A nanobody against the ATP synthase epsilon chain

The starting design is a 118-residue nanobody that lies across the β-strands of its target, the ATP synthase epsilon chain from Bacteroidales.

Target sequence: MLQLVIVSPSGVVSRTAVEKVSFPGEMGAFTVLQGHAPLVSGLVRGEIVYAADGREERVGIVGGFVKVCRDEVEACVEIDAAKN

Starting nanobody: QVQLQESGGGLVQAGGSLRLSCAASGYSISTFTMGWYRQAPGKEREFVAAISSDGATFYADSVKGRFTISRDNAKNTVYLQMNSLKPEDTAVYYCAAIDLGGRARWYWGQGTQVTVSS

This is the structural model for those sequences.
């Protein structure tokens, strides 16, 4: 399981274990799975998508960045208020 | 609680350079992700650059190759070196400190004005 943390200026958006998470990367959308190589990426406007408790969760963001290392996924984002 | 104070802004001709500083107090920034954001009049605030506690750097496409973020944990300060400045870089620049531990804490500075004349 990946350990996902998504934070915004207003607080923690998500802190949960997931099997995968997708990000709107500056080079295109990408998905992180368990065992993913270390990655740093900027994020553009779009949605972060992951499954939690059997439900797909979508987080609308204006932008941000993400760091992936050793199945830890840490995203710092600004929330798109129009989509949340 | 960390307090952030930006400095180094000002008026500069296109093609010129400025170095912004963000001095932090209240807490050590050594475990924080530090960042720079900017907001031009009539526009949404946008990401510029960030540096993680372990030194990984992130840049917006619009500033890659021109701006460099760095940190000096001994001085509790983060820097933004801005080279090859363009009129579209004109904005108020904000320092941000982001604690990814327990309760997420995201702190903003007061901002410093950067104006790039053509």
């Amino acid at each position: 399981m990946l350990q996902l943390v998504i934070v915004s200026p207003s607080g923690v958006v998500s802190r949960t274990a997931v099997e995968k998470v997708s990000f709107p990367g500056e080079m295109g959308a990408f998905t992180v799975l368990q065992g993913h190589a270390p990655l740093v990426s900027g994020l553009v406007r779009g949605e972060i998508v992951y499954a939690a408790d059997g439900r797909e969760e979508r987080v609308g963001i204006v932008g941000g960045f993400v760091k992936v290392c050793r199945d830890e996924v840490e995203a710092c984002v600004e929330i798109d208020a129009a989509k949340n | 609680q960390v307090q952030l104070q930006e400095s180094g802004g000002g008026l500069v001709q296109a093609g010129g350079s400025l170095r912004l500083s963000c001095a932090a107090s209240g807490y050590s920034i050594s475990t924080f992700t530090m960042g720079w954001y900017r907001q031009a009049p009539g526009k949404e605030r946008e990401f510029v650059a960030a540096i993680s506690s372990d030194g990984a750097t992130f840049y917006a496409d619009s500033v890659k190759g021109r701006f460099t973020i760095s940190r000096d944990n001994a001085k509790n300060t983060v820097y933004l070196q801005m080279n090859s400045l363009k009129p579209e870089d004109t904005a108020v620049y904000y320092c941000a400190a982001i604690d990814l531990g327990g309760r997420a804490r995201w702190y903003w500075g007061q901002g410093t004005q950067v104006t790039v004349s053509s």

Structures and binding changes alike are computed predictions, not measurements. Numbering runs sequentially along each chain rather than by an antibody scheme, and residues belong to the nanobody unless marked as the target's.

T33, F47, A50 and F58 gather around target F65, while D54 in CDR2 forms a salt bridge with target K67. CDR3 covers target V7 and C76 and makes backbone hydrogen bonds to target R15, and framework W108 rests against target P9. Each candidate is built from and compared with the current lead, initially this design.

1. Problem: In CDR2, F58 lies against target V40 and F65, and Y59 grazes target E26. What does F58→N/Y59→N do? Solution: It is predicted to weaken binding greatly, and the nanobody cannot be placed reliably. Asparagine probably covers the hydrophobic patch poorly, though either swap could contribute.

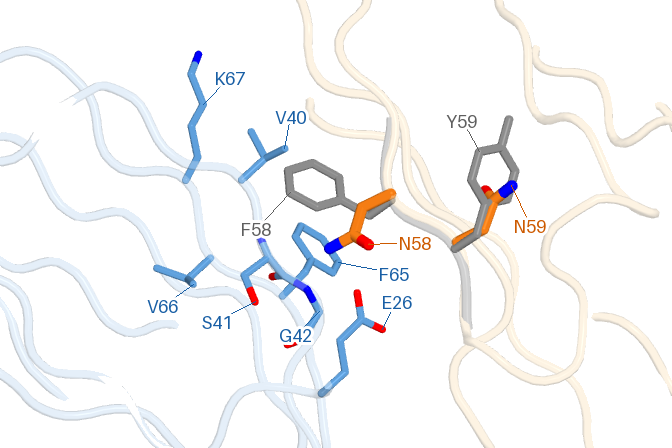
F58→N/Y59→N is laid onto the current lead's pose, with old side chains gray, new ones orange and target residues, including E26, V40 and F65, blue. Throughout, dashed lines are the polar contacts of just the one model drawn; only those that persist from model to model count as bonds in the text.

2. Problem: D54 pairs with target K67, and F58 covers target V40 and F65. How does D54→N/F58→P fare? Solution: The calculation strongly disfavors it and gives no dependable structure. Asparagine removes a charge, while proline removes the aromatic ring and constrains the backbone, all plausible costs.

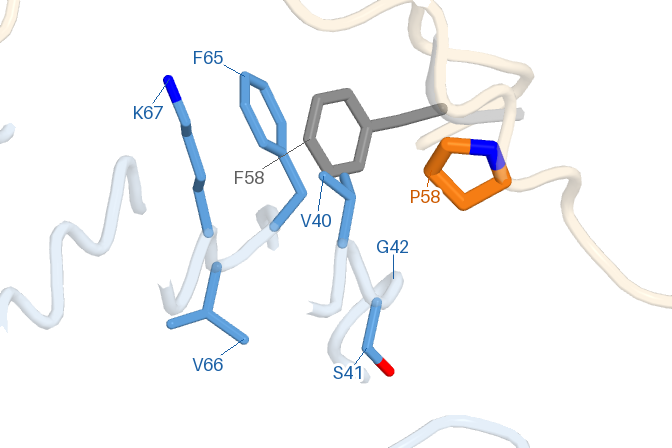
F58→P is shown with target V40, G42 and F65.

3. Problem: In CDR3, G102 makes a backbone hydrogen bond to target R15, and A104 touches target V7 and V12. What follows from G102→S/A104→N? Solution: Binding is predicted to weaken. The new contacts are uncertain, but a polar amide may be a poor neighbor for the valines.

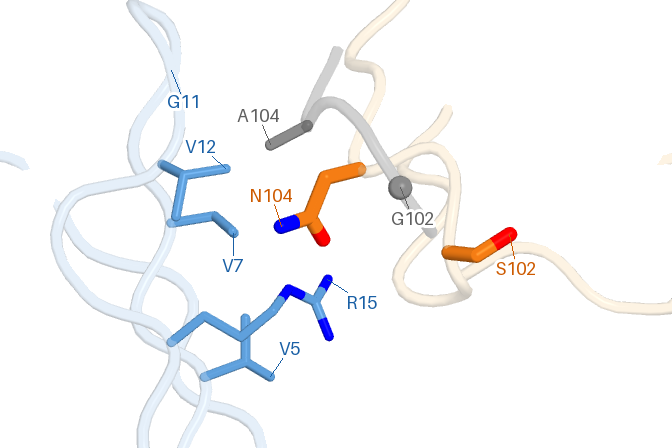
G102→S/A104→N appears beside target V7, V12 and R15.

4. Problem: D54 offers a charge to target K67, and F58 a ring to target V40 and F65. What happens with D54→V/F58→D? Solution: This candidate is heavily disfavored by the calculation, with no trustworthy placement. Both swaps look mismatched, putting a hydrocarbon by the lysine's charge and an acid by the hydrophobic patch.

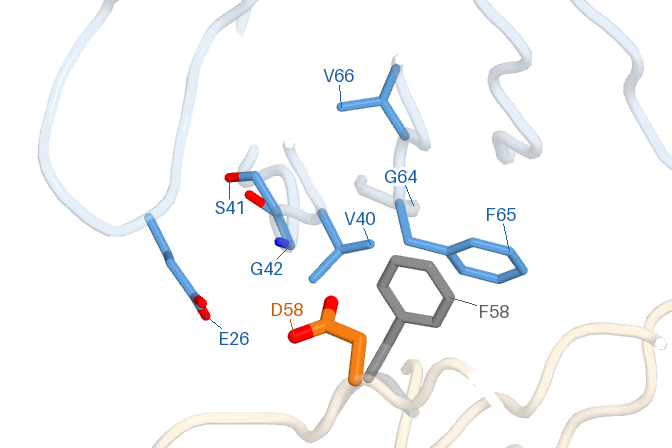
F58→D is overlaid on the current lead's pose near target V40 and F65.

5. Problem: In CDR3, L100 contacts target V7, E74 and C76, and both it and G101 make backbone hydrogen bonds to target R15. What does L100→F/G101→S change? Solution: Predicted binding is about the same, so the current lead stays. F100 keeps leucine's contacts and also reaches target V5 and A75, but S101 only brushes target R15. Wider packing may offset the lost hydrogen bond, or neither may matter much.

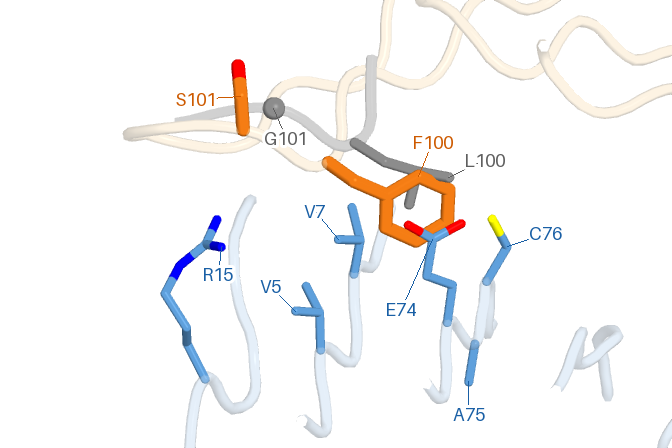
L100→F/G101→S is drawn with target V5, V7, R15 and A75.

6. Problem: F58 meets target V40 and F65, while I98 in CDR3 meets target C76. How does the all-hydrophobic pair F58→L/I98→L compare? Solution: It is predicted to weaken binding sharply, leaving the complex poorly defined. Hydrophobicity alone seems insufficient: the flat ring, isoleucine's branching or both may matter.

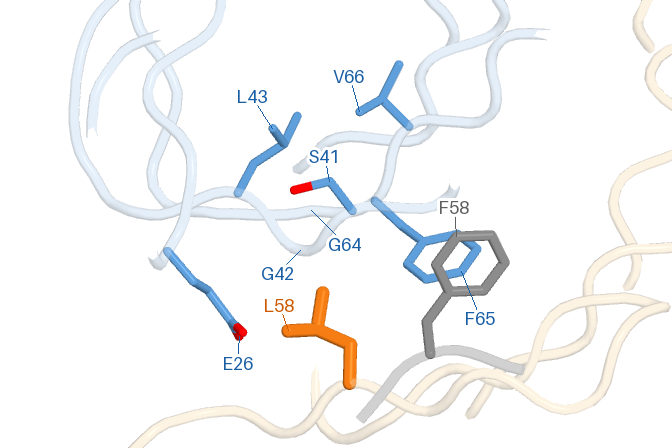
F58→L is shown near target S41, G42 and F65.

7. Problem: F58 sits on target V40 and F65, and A104 on target V7 and V12. What comes of F58→R/A104→Y? Solution: The calculation strongly disfavors the pair and settles on no reliable arrangement. Arginine may bring an unwelcome charge to a nonpolar surface, and tyrosine may crowd the space alanine occupies.

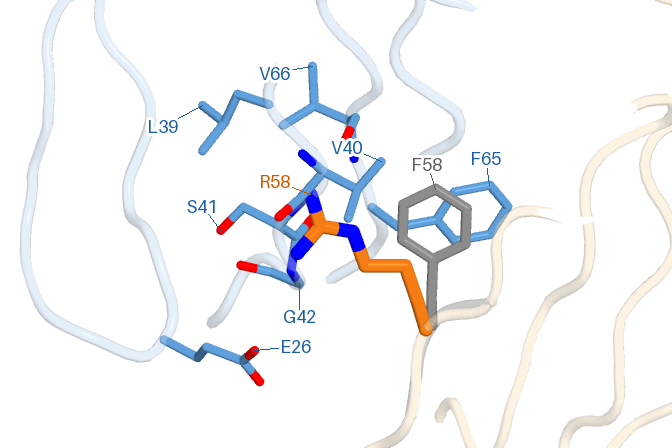
F58→R is superimposed on the current lead's pose by target V40, G42 and F65.

8. Problem: In CDR2, S52 only skims target K67, and A56 hardly reaches target V40. What is the effect of S52→W/A56→D? Solution: It is predicted to strengthen binding greatly and becomes the current lead. W52 lies against target V40, F65 and K67, and D56 adds a salt bridge to that lysine. F58 gains contact with target G42, while A104 loses target V7. The indole probably fills space that serine leaves open while the acid complements the lysine's charge, but their shares cannot be separated.

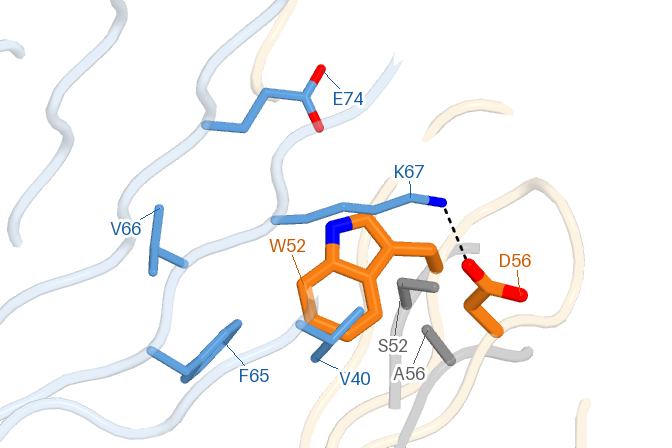
S52→W/A56→D appears with target V40, F65, K67 and E74.

9. Problem: G102 has a backbone hydrogen bond to target R15, and A104 touches target V12. Where does G102→E/A104→P lead? Solution: This candidate is favored by the calculation, and both swaps carry forward. P104 contacts target V5, V7, V12 and R15, whereas E102 merely grazes that arginine, with no salt bridge. Proline's broader packing and stiffer backbone may explain the gain, though glutamate could also contribute.

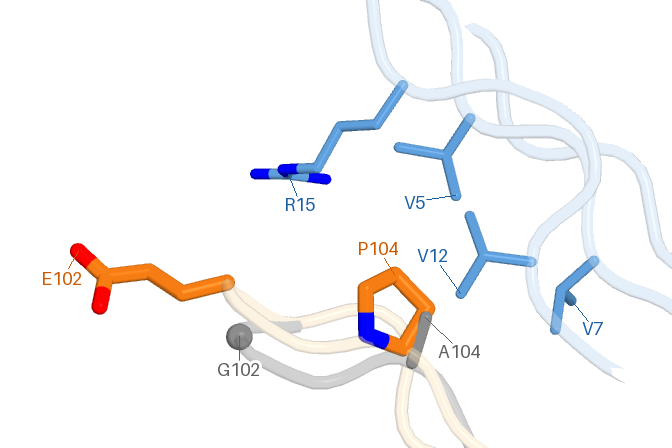
G102→E/A104→P is drawn beside target V5, V7, V12 and R15.

10. Problem: D54 pairs with target K67, and W106 in CDR3 spans target V7, S8, P9 and C76. What does D54→Y/W106→R do? Solution: Predicted binding weakens severely, and the nanobody's position becomes uncertain. Losing the salt bridge, bringing a charge onto a largely nonpolar surface, or both could be responsible.

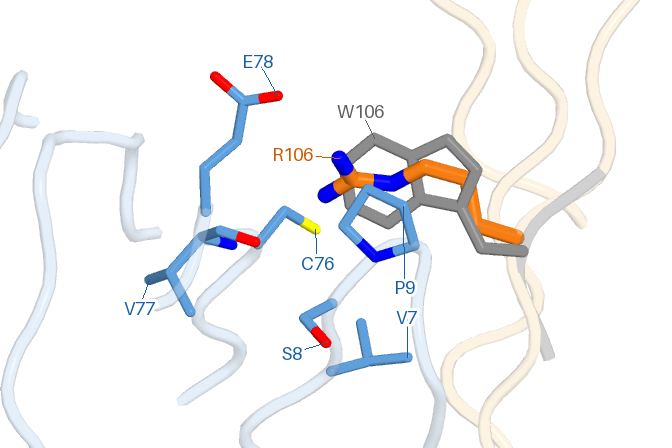
W106→R is laid onto the current lead's pose near target V7, P9 and C76.

11. Problem: L100 touches target V7, E74 and C76, and W106 covers target V7, S8, P9 and C76. How does L100→F/W106→L fare? Solution: The calculation favors it, making it the current lead. F100 contacts target V5, V7, E74 and A75, with a backbone hydrogen bond to target R15, while L106 keeps only target V7. Framework Y37 gains target P9 and I98 gains target V7, though P104 loses target V7 and V12. Since F100 brings no net gain in candidate 5, its value may depend on its neighbors, with the smaller L106 perhaps letting the loop resettle.

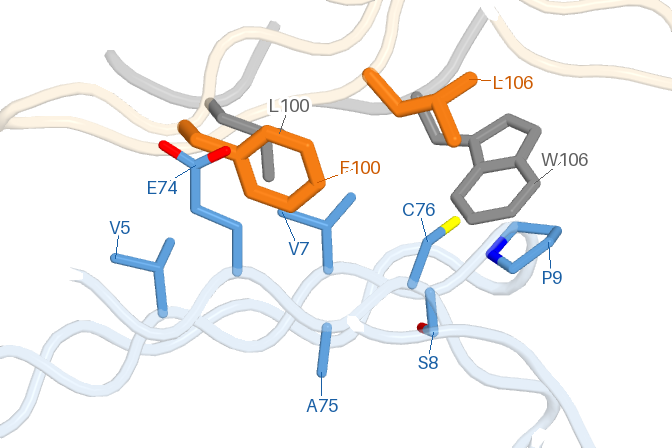
L100→F/W106→L is shown with target V5, V7, P9 and E74.

12. Problem: D54 forms its salt bridge with target K67, and L106 rests on target V7. What results from D54→N/L106→H? Solution: Binding is predicted to weaken greatly. N54 still hydrogen-bonds to target K67, and H106 touches target V7, S8 and P9, hydrogen-bonding to that serine's backbone. Among other shifts, Y37 loses target P9, I98 loses target V7, F100 loses its bond to target R15, and framework E44 nears the like-charged target E78. The new hydrogen bonds apparently cannot repay the lost charge pairing and altered fit.

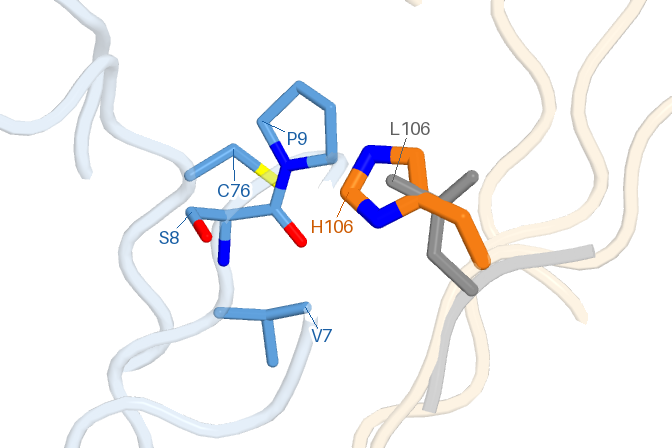
L106→H appears beside target V7, S8, P9 and C76.

13. Problem: F100 covers target V5, V7, E74 and A75, and both it and G101 make backbone hydrogen bonds to target R15. What about F100→G/G101→L? Solution: It is strongly disfavored by the calculation, which yields no credible complex. Removing the ring probably leaves a gap, and leucine may not suit a backbone shape that glycine allows.

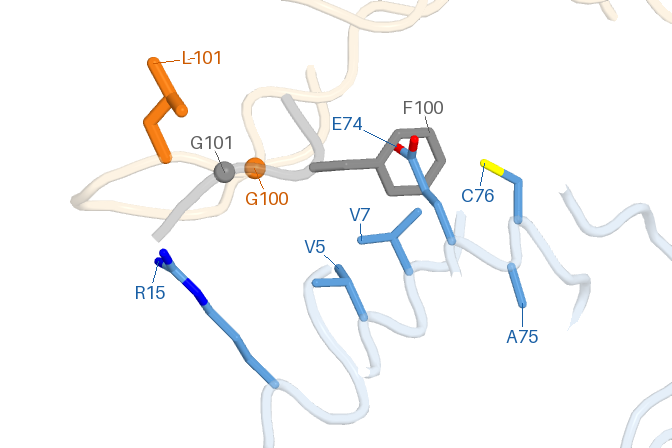
F100→G/G101→L is drawn with target V5, V7, R15 and E74.

14. Problem: D54 pairs with target K67, while F100 lies over target V5, V7, E74 and A75. How does D54→Y/F100→H compare? Solution: The pair is predicted to weaken binding substantially, and its contacts cannot be read with confidence. Tyrosine lacks the acid's charge, and the smaller, more polar histidine may cover the valines less well.

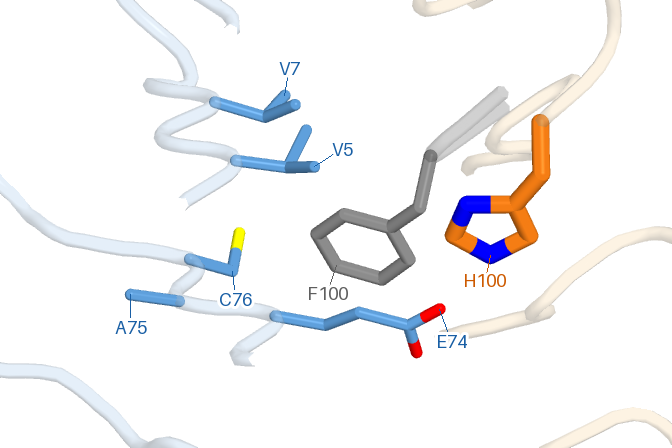
F100→H is overlaid on the current lead's pose by target V5, V7 and E74.

15. Problem: D56 lies against target K67 in a salt bridge, and F58 spans target V40, S41, G42 and F65. What happens with D56→E/F58→G? Solution: The calculation heavily disfavors it. E56 only brushes target V40 and K67, and G58 scarcely meets target V40. Elsewhere, E44 gains a salt bridge with target R45, but Y37, I98 and F100 lose contacts. The missing ring probably unsettles the interface, and the longer acid may fit the lysine poorly.

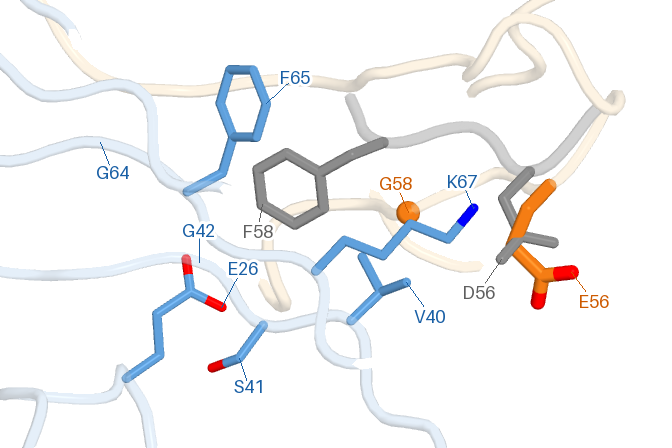
D56→E/F58→G is shown near target V40, G42, F65 and K67.

16. Problem: A50 in CDR2 touches target F65, and F100 contacts target V5, V7, E74 and A75, with a backbone bond to target R15. What does A50→L/F100→Y bring? Solution: A large weakening of binding is predicted. L50 still touches target F65. Y100 retains target V5, V7 and E74 and hydrogen-bonds to the backbone of target A75, but loses the bond to target R15. These modest changes do not explain so large a drop, though crowding is possible.

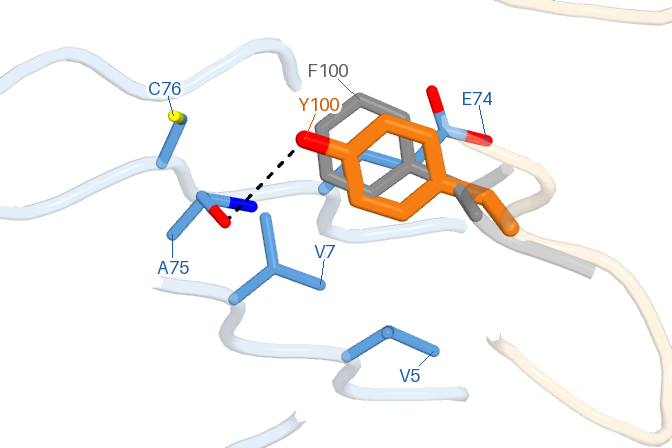
F100→Y appears with target V5, V7, E74 and A75.

The best design overall is candidate 11, which carries S52→W/A56→D/L100→F/G102→E/A104→P/W106→L. The calculation strongly favors it over the start and models its interface with confidence.

Final nanobody: QVQLQESGGGLVQAGGSLRLSCAASGYSISTFTMGWYRQAPGKEREFVAAIWSDGDTFYADSVKGRFTISRDNAKNTVYLQMNSLKPEDTAVYYCAAIDFGERPRLYWGQGTQVTVSS

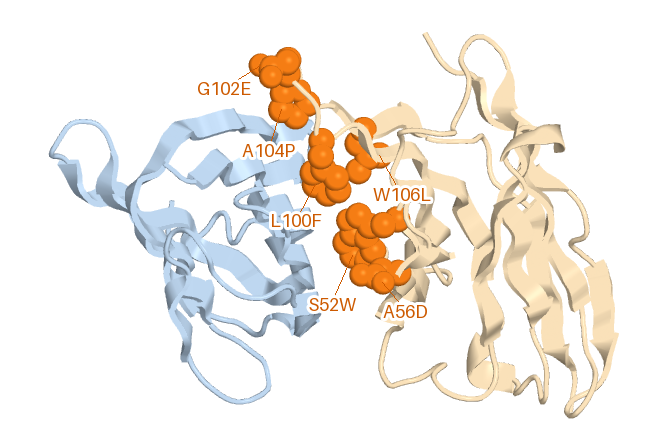
The whole final complex has the target in pale blue and the nanobody in pale orange, with side chains that differ from the start as orange spheres.

The predictions favor a binder that covers two hydrophobic patches on this target. Around target V40 and F65, they favor aromatic W52 and F58, supported by F47 and a small A50, with aspartates at 54 and 56 to meet target K67. Around target V5 and V7, they favor nonpolar packing from I98, F100, P104 and L106, with F100 and G101 making backbone hydrogen bonds to target R15. Framework Y37 and W108 cover target P9.

Every candidate that replaces F58 or D54 is strongly disfavored, although each carries a second swap, so no single residue's effect is isolated. With the same caution, the predictions argue against arginine or histidine at 106, glycine, histidine or tyrosine at 100, and added bulk at 50 or 101. They favor close nonpolar fit and acids beside target K67 over new hydrogen bonds gained at their expense.